The starting design is a 75-residue minibinder that lays two helices against a late competence ComFC-like protein from Kurthia.

Target sequence: MRCLLCDRVVEKIETWTGLFSRRQKWTTCASCMAKFERVSEQAYEGIRTIYVYNEAMRDWLHRLKFSQDAIIAHVFADEIKKLCSHYKKAVIVPIPMHPAKKRARTFAHMDVLLEAAGVRYTHLLEKTTTDTQSQKSRVERENSATLFTRNAIQLRKDTHLVLVDDIVTTGTTIRHAHEVLKRDGFTHIEVLVFISARK

Starting design: MSRPERYLRRQERYLELFREQLRVYRLILAFFRANFGPDSFGYQYFRDEYRETLRQYRFLRRFYIAYRRNLRRQQ

Structure prediction before any mutation:
């Protein structure tokens, strides 16, 4: 087995142990994992966060988004699955990719993380950006009624939704997404974001 | 070797590992089907293991194909 982050050999897999151990397909060594820092307290009202945006986390996120090293999506896959399993019966709703990022990528990185974790998710939101929208000023885009619109998927309005995203800085994107779903009549919306940017 | 090429080779190593694991799971499933039937605990357990490994293989393969295609366009 090789570490997902540093690619050093962590331990050799015995043939029979490897065949029957599904949890040993992906491994990250203890020294790499020790560099990640969990939040000590929640910094954003109404948003549950797990990790601090430190140097190690910034590097991991950059490798995931831009360096085409997609297998590192599995570094936190078991933890993401465990976090999402606490919301049994809830529908996991990822924030869709920002339009500017879509030109550089085939895949939304939040979808990649959920798929690596084996977590079912449902997109309820789509971007609102069009060629006409792209001509608006920065202030106009930020002050538009929504950055997102509802898609055609119908769910009962008492369905428990969990909005998920990779990182929160100001909370603006998540606030807009929450407001779109609230206006559509959903009454039970929780927010889970993996990384908290401090300051 | 360039960093993009190293990442591509790393993905290829994992894809080869998954193909080997899937082949072994098919042998295990054939054994349990023949000796205990498809409703046995052993068959269903290893079928779930096979399905999860196949899911991970297909995910990585899809990303690998897209990544390789993007590298070719930059050349």
């Amino acid at each position: 087995m090789r570490c997902l982050l540093c690619d050093r050999v962590v331990e050799k897999i015995e043939t029979w142990t490897g065949l029957f151990s599904r949890r040993q397909k992906w491994t990250t060594c203890a020294s790499c994992m020790a560099k990640f820092e969990r939040v000590s307290e929640q910094a954003y009202e109404g948003i549950r966060t797990i990790y601090v945006y430190n140097e190690a986390m910034r590097d991991w996120l950059h490798r995931l988004k831009f360096s085409q090293d997609a297998i590192i999506a599995h570094v936190f896959a078991d933890e993401i699955k465990k976090l999402c399993s606490h919301y049994k019966k809830a529908v996991i709703v990822p924030i869709p990719m920002h339009p500017a990022k879509k030109r550089a990528r085939t895949f939304a990185h939040m979808d990649v993380l959920l798929e690596a974790a084996g977590v079912r998710y449902t997109h309820l939101l789509e971007k609102t950006t069009t060629d006409t929208q792209s001509q608006k000023s920065r202030v106009e885009r930020e002050n538009s009624a929504t950055l997102f619109t509802r898609n055609a998927i119908q769910l009962r309005k008492d369905t428990h939704l969990v909005l998920v995203d990779d990182i929160v800085t100001t909370g603006t994107t998540i606030r807009h997404a929450h407001e779109v779903l609230k206006r559509d009549g959903f009454t039970h919306i929780e927010v889970l974001v993996f990384i908290s940017a401090r300051k | 070797m360039s960093r993009p090429e190293r990442y591509l080779r790393r993905q290829e190593r994992y894809l080869e590992l998954f193909r080997e694991q899937l082949r072994v799971y098919r042998l295990i499933l054939a054994f349990f089907r023949a000796n205990f039937g498809p409703d046995s605990f052993g068959y269903q357990y290893f079928r779930d293991e096979y399905r999860e490994t196949l899911r991970q293989y297909r995910f990585l393969r899809r990303f690998y194909i897209a990544y390789r295609r993007n590298l070719r366009r930059q050349q």

The binder's first helix sets R10 and R13 beside target D69 and D7, and rests Y14 and F18 on target W26. The second helix runs from target F20 and R22, past W26, to a surface formed by A70, H74, F107, V112 and E115. All structures and effects described here come from computational prediction, and none has been measured. Each variant is compared with the parent, the best design up to that point.

## Q11Y and Y25F

Against the target, Q11Y with Y25F makes for a better predicted binder. Q11 only grazes the target, whereas Y11 hydrogen-bonds to the backbone of target Q68 and A70 and packs against I71. Binder R10 also gains a salt bridge to target D7. Position 25 goes from marginal contact to nothing steady. The tyrosine, with its nonpolar ring and polar tip, is the likelier contributor, although neither replacement is tested alone. Both enter the parent.

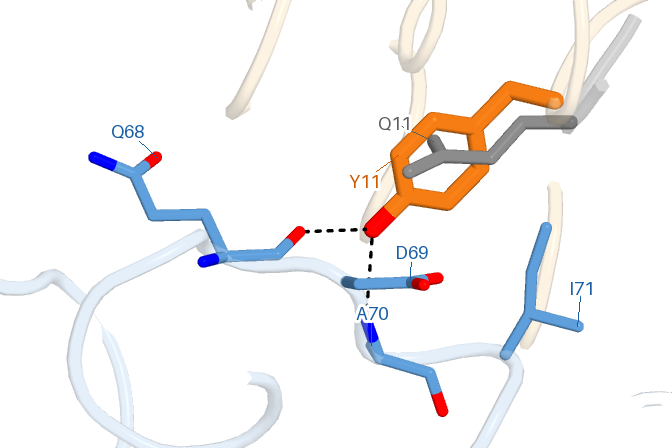
Q11Y beside target Q68, D69, A70 and I71, with the old side chain gray, the new one orange and the target blue. Dashes in these pictures mark polar contacts in a single prediction; the text goes by what most predictions agree on, which may be fewer bonds.

## R10K and R55I

For R10K with R55I, the predicted binding verdict is strongly unfavorable. K10 keeps most of the arginine's contacts but loses the salt bridge to target D7, perhaps because lysine's compact amino group cannot span two acids as a guanidinium group can. On the second helix, I55 cannot reproduce R55's hydrogen bond to the backbone of target E115. Either loss could be responsible.

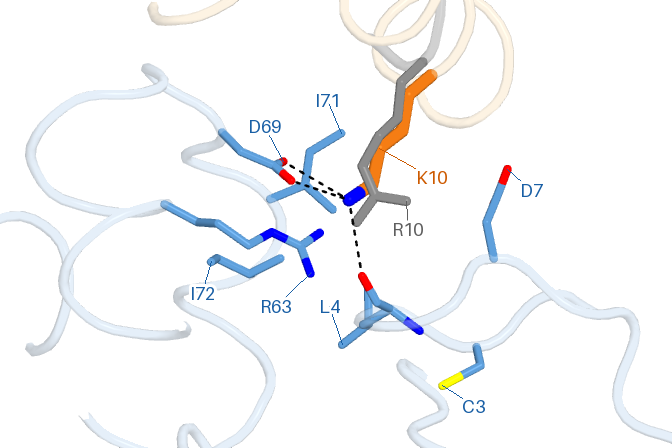
R10K among target L4, D7, R63, D69 and I71.

## Y14G and N70K

Given Y14G and N70K, modelled binding drops sharply. Y14 packs against target W26 and I71, and glycine leaves nothing to cover them. K70 still touches target Q68 but lacks the asparagine's hydrogen bond. Binder R10, F46 and Q56 lose packing too. Removing the ring plausibly does most of the harm, and glycine also tends to destabilize helices.

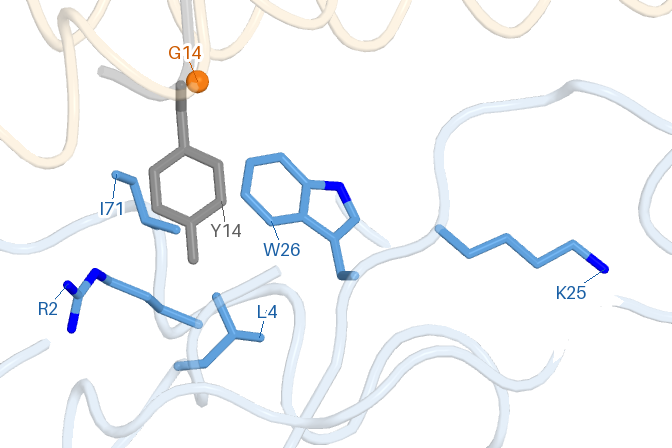
Y14G near target W26 and I71.

## Y7R and R10E

By the model's reckoning, the variant with Y7R and R10E is a much weaker binder than the parent. The pose shifts, and R7 takes over R10's hydrogen bond to the backbone of target L4 and its salt bridge to D69. E10 merely packs against target R2, while binder Y11 loses its bond to the target Q68 backbone. The acidic patch seems to draw in an arginine from the preceding helical turn, at the expense of the surrounding fit.

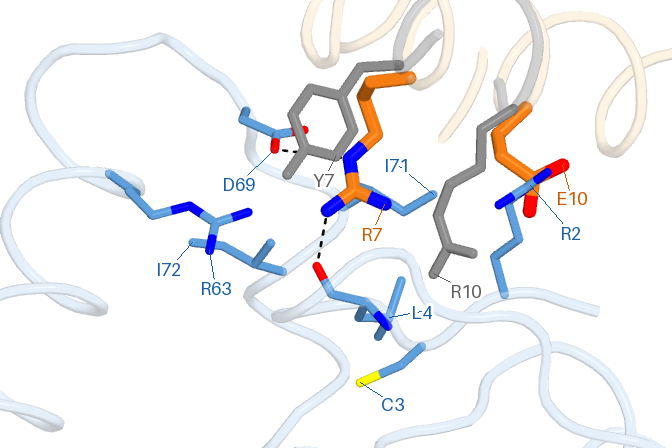
Y7R and R10E near target R2, L4, D69 and I71, with the old binder laid onto the new pose.

## Y7L

After Y7L, predicted binding improves. Tyrosine packs against target S67 and D69, and leucine keeps only the D69 contact. On the other helix, binder F59 gains packing against target A70. The smaller side chain may let the binder settle more comfortably, though the contacts do not establish why. L7 is carried forward.

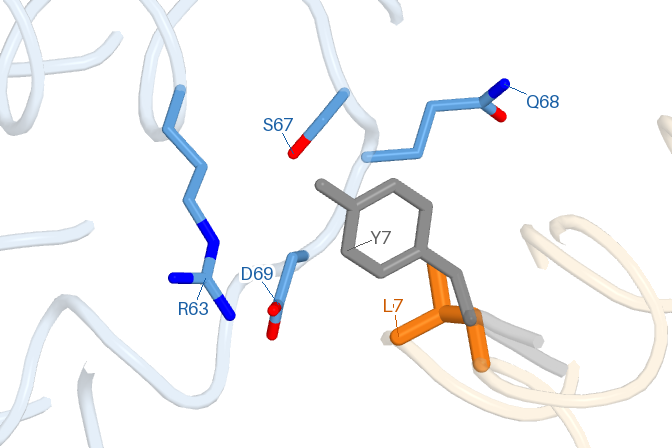
Y7L beside target S67, Q68 and D69.

## L17Q, F63H, A66Q and Y67H

Together, L17Q, F63H, A66Q and Y67H make for a better binder in the model. H67 hydrogen-bonds to target Q68, where tyrosine only packed. H63 keeps the phenylalanine's contacts with target A70 and V112 but gives up F107. Position 17 has no steady contact before or after, and position 66 remains marginal. The new hydrogen bond is a plausible source of the gain, but credit belongs to the group, and all four join the parent.

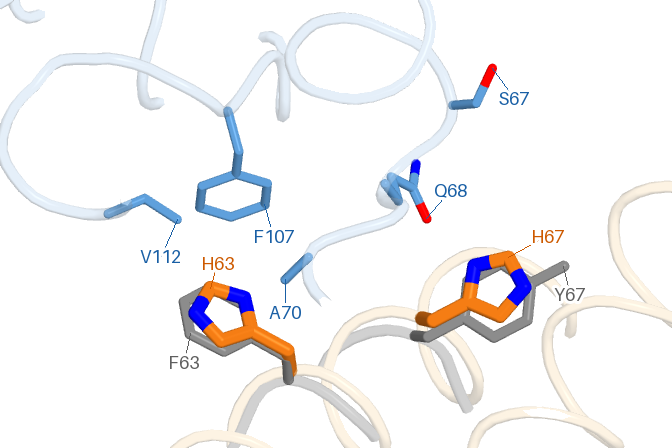
F63H and Y67H near target Q68, A70, F107 and V112.

## R62Y

Looking at R62Y, the computed verdict is neutral. The salt bridge to target E115 disappears and tyrosine finds no steady partner, while binder F46 picks up packing against target F20. The bridge appears dispensable, as charge pairs exposed to water often are. The parent keeps R62.

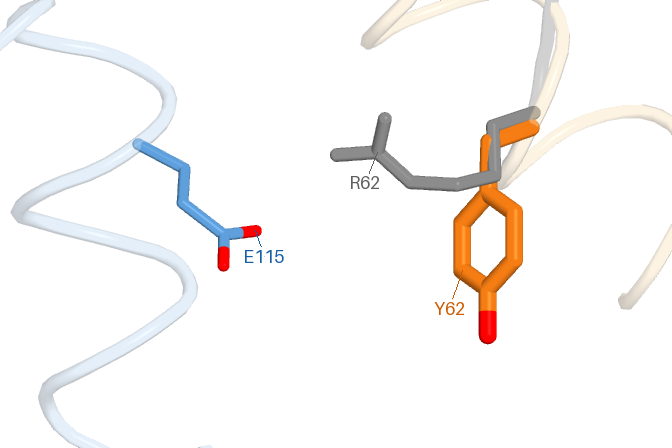
R62Y beside target E115.

## F25W

With F25W, predicted binding stays about level. In the current parent F25 packs against target F20, whereas the bulkier tryptophan only brushes R22. Binder F18 and T53 also lose their contacts with target K25. This region apparently tolerates rearrangement, but with no gain, F25 stays.

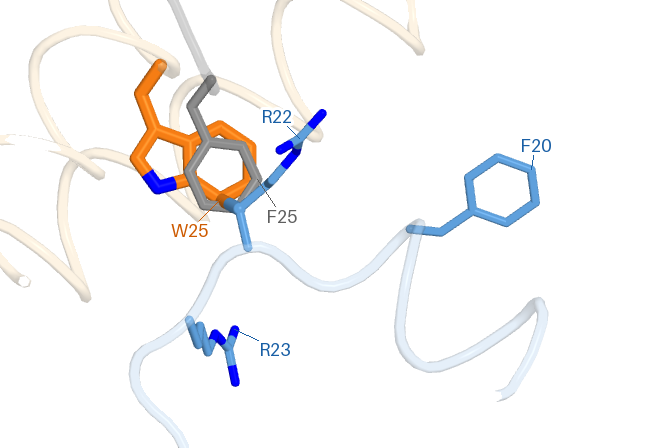
F25W near target F20, R22 and R23.

## F59V

The model rates the F59V variant a weaker binder than the parent. F59 lies across target A70, H74, V112, E115 and A116, while valine scarcely reaches E115. New packing between binder H63 and target F107 does not compensate. This lone replacement suggests that the broad, largely nonpolar patch needs a large side chain to cover it.

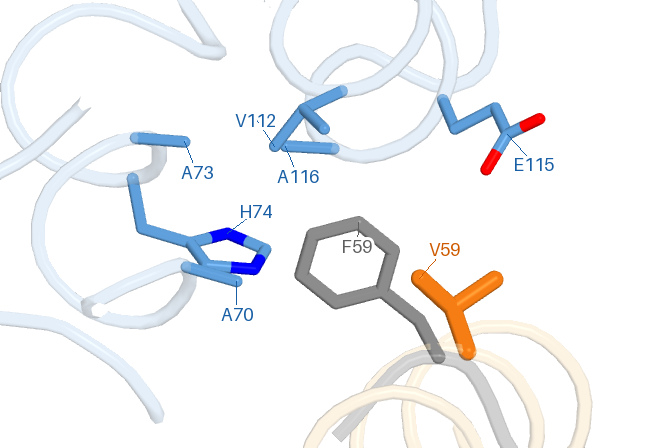
F59V against target A70, H74, V112, E115 and A116.

## Q21R, F25H, D48G and Q66R

After Q21R, F25H, D48G and Q66R, modelled binding remains comparable. The long arginines turn glancing contacts into packing, R21 against target K25 and R66 against target F107. Meanwhile H25 lets go of target F20, and G48 loses a faint contact with target R22. These changes may cancel or may each matter little, and none is kept.

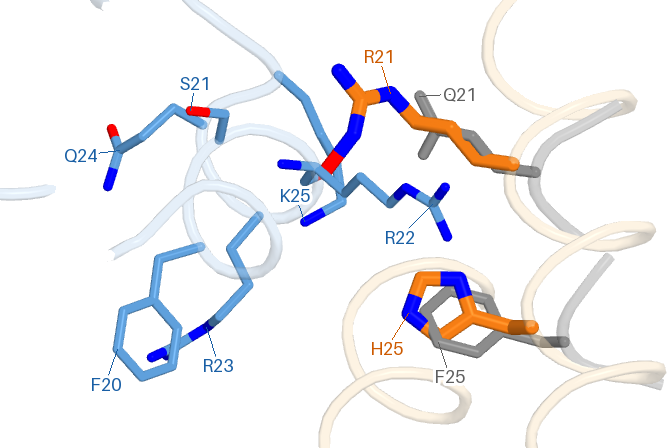
Q21R and F25H near target F20, R22 and K25.

## Q21D, I28L, F46N and Q74S

Against the target, Q21D, I28L, F46N and Q74S leave predicted binding essentially unchanged. D21 forms a salt bridge with target R22, which L28 now grazes and binder V24 and F25 pack against. Positions 46 and 74 have no steady contact in either form. Binder T53 loses target K25, so contacts along this loop seem to be exchanged without net benefit. The parent stands.

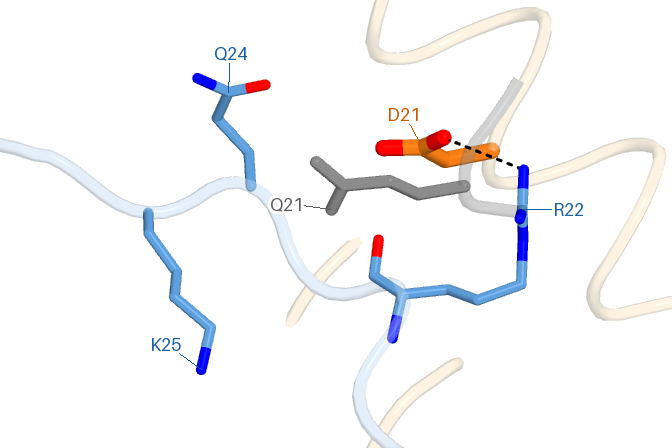
Q21D near target R22, Q24 and K25.

## Y11D and T53S

For Y11D with T53S, the predicted verdict is unfavorable. The short aspartate loses the tyrosine's bonds to the target Q68 and A70 backbone and hardly reaches I71, while serine loses target K25. The pose shifts, and binder R10 parts from target L4 and D7. Because earlier variants shed the T53 contact without evident cost, position 11 is the likelier cause, and an acid near target D69 may add repulsion.

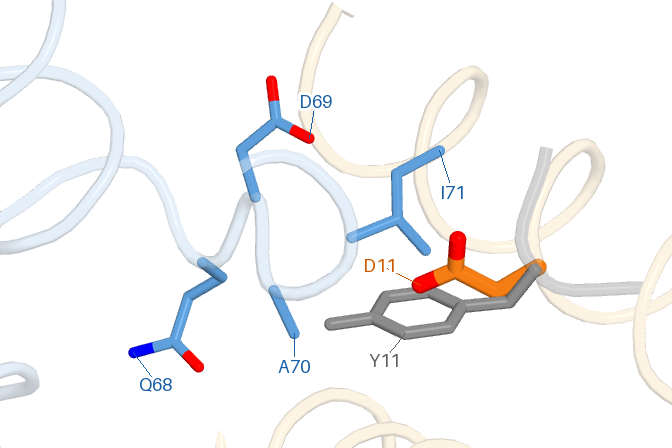
Y11D near target Q68, D69, A70 and I71.

## L7Y, R10M, F18E and E52W

Given L7Y, R10M, F18E and E52W, predicted binding falls steeply. The model cannot place this binder with confidence, so its new contacts are unknown. Chemically, methionine cannot supply R10's salt bridges to target D7 and D69, and glutamate is a poor substitute for F18's ring against target K25 and W26. L7Y reverses an earlier gain, and E52W adds bulk beside target R22. Their shares cannot be separated.

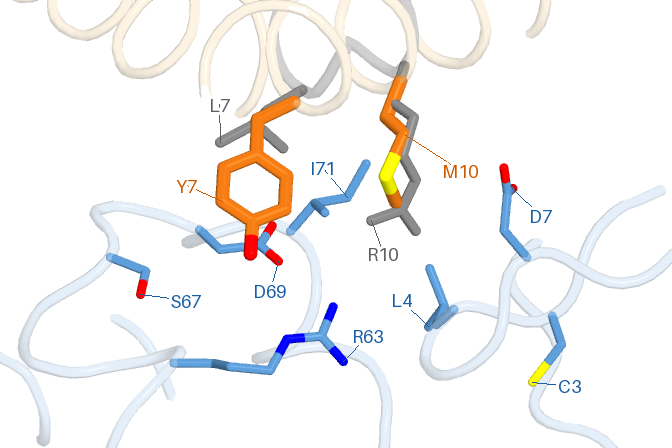
R10M and L7Y near target L4, D7, S67, D69 and I71.

## R55Q

By the model's reckoning, the R55Q variant binds far more weakly than the parent. R55 hydrogen-bonds to the backbone of target E115 and packs against G118, while glutamine holds no steady contact. Arginine's length and charge probably suit the exposed carbonyls near the end of this target helix. That also fits the earlier variant carrying I55, and contrasts with R62, whose bridge to the same target residue is expendable.

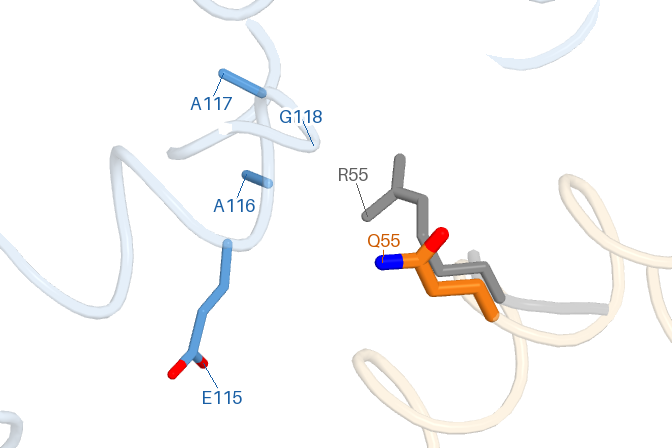
R55Q near target E115, A116, A117 and G118.

## E12R, F25L, H63I and H67Q

After E12R, F25L, H63I and H67Q, computed binding deteriorates markedly. Position 12 remains out of contact, and L25 loses target F20. I63 keeps target A70 but trades V112 for F107, while Q67 preserves the hydrogen bond to target Q68. Elsewhere the first helix gains some packing, but binder Q56 loses its bond to target W26 and F59 leaves target A70. These modest changes do not clearly explain so large a drop.

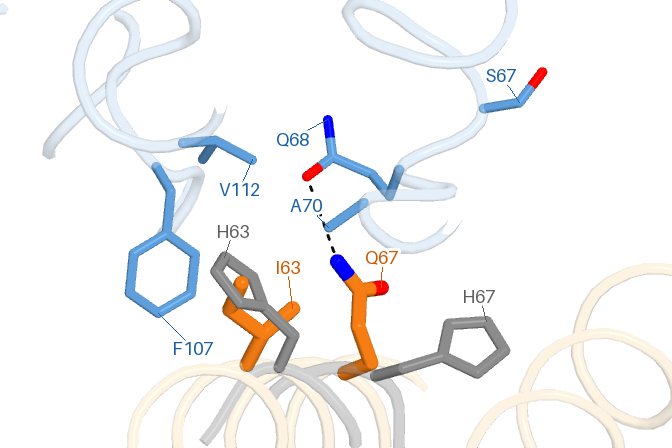
H63I and H67Q near target Q68, A70, F107 and V112.

## The resulting design

The best design overall carries Y7L, Q11Y, L17Q, Y25F, F63H, A66Q and Y67H. It is predicted to bind far better than the start, with a confidently modelled interface.

Final design: MSRPERLLRRYERYLEQFREQLRVFRLILAFFRANFGPDSFGYQYFRDEYRETLRQYRFLRRHYIQHRRNLRRQQ

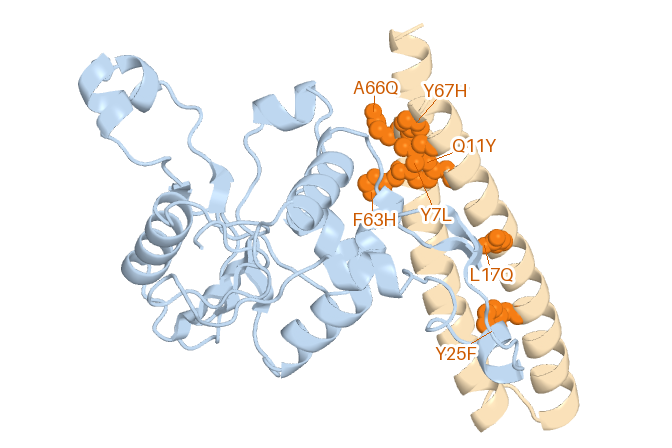
The final complex, with the target pale blue, the binder pale orange and side chains that differ from the start as orange spheres.

## What the predictions favor

The clearest evidence comes from single replacements. The predictions favor arginine at binder position 55 to reach the target E115 backbone, a large ring at 59 to cover the patch around target V112, and leucine over tyrosine at 7.

Grouped replacements support, less directly, arginine at 10 between target D7 and D69, tyrosine at 11 against the target Q68 and A70 backbone, and aromatic rings at 14 and possibly 18 over target W26. Histidines at 63 and 67 belong to the best combination, though their separate worth is unknown.

Binder positions 21, 25 and 62 appear more permissive, and extra contacts around target R22 bring no net predicted gain. The changes to avoid are shortening the side chains at 14, 55 or 59, replacing R10, and placing acids at 10 or 11 beside the target's own acidic patch.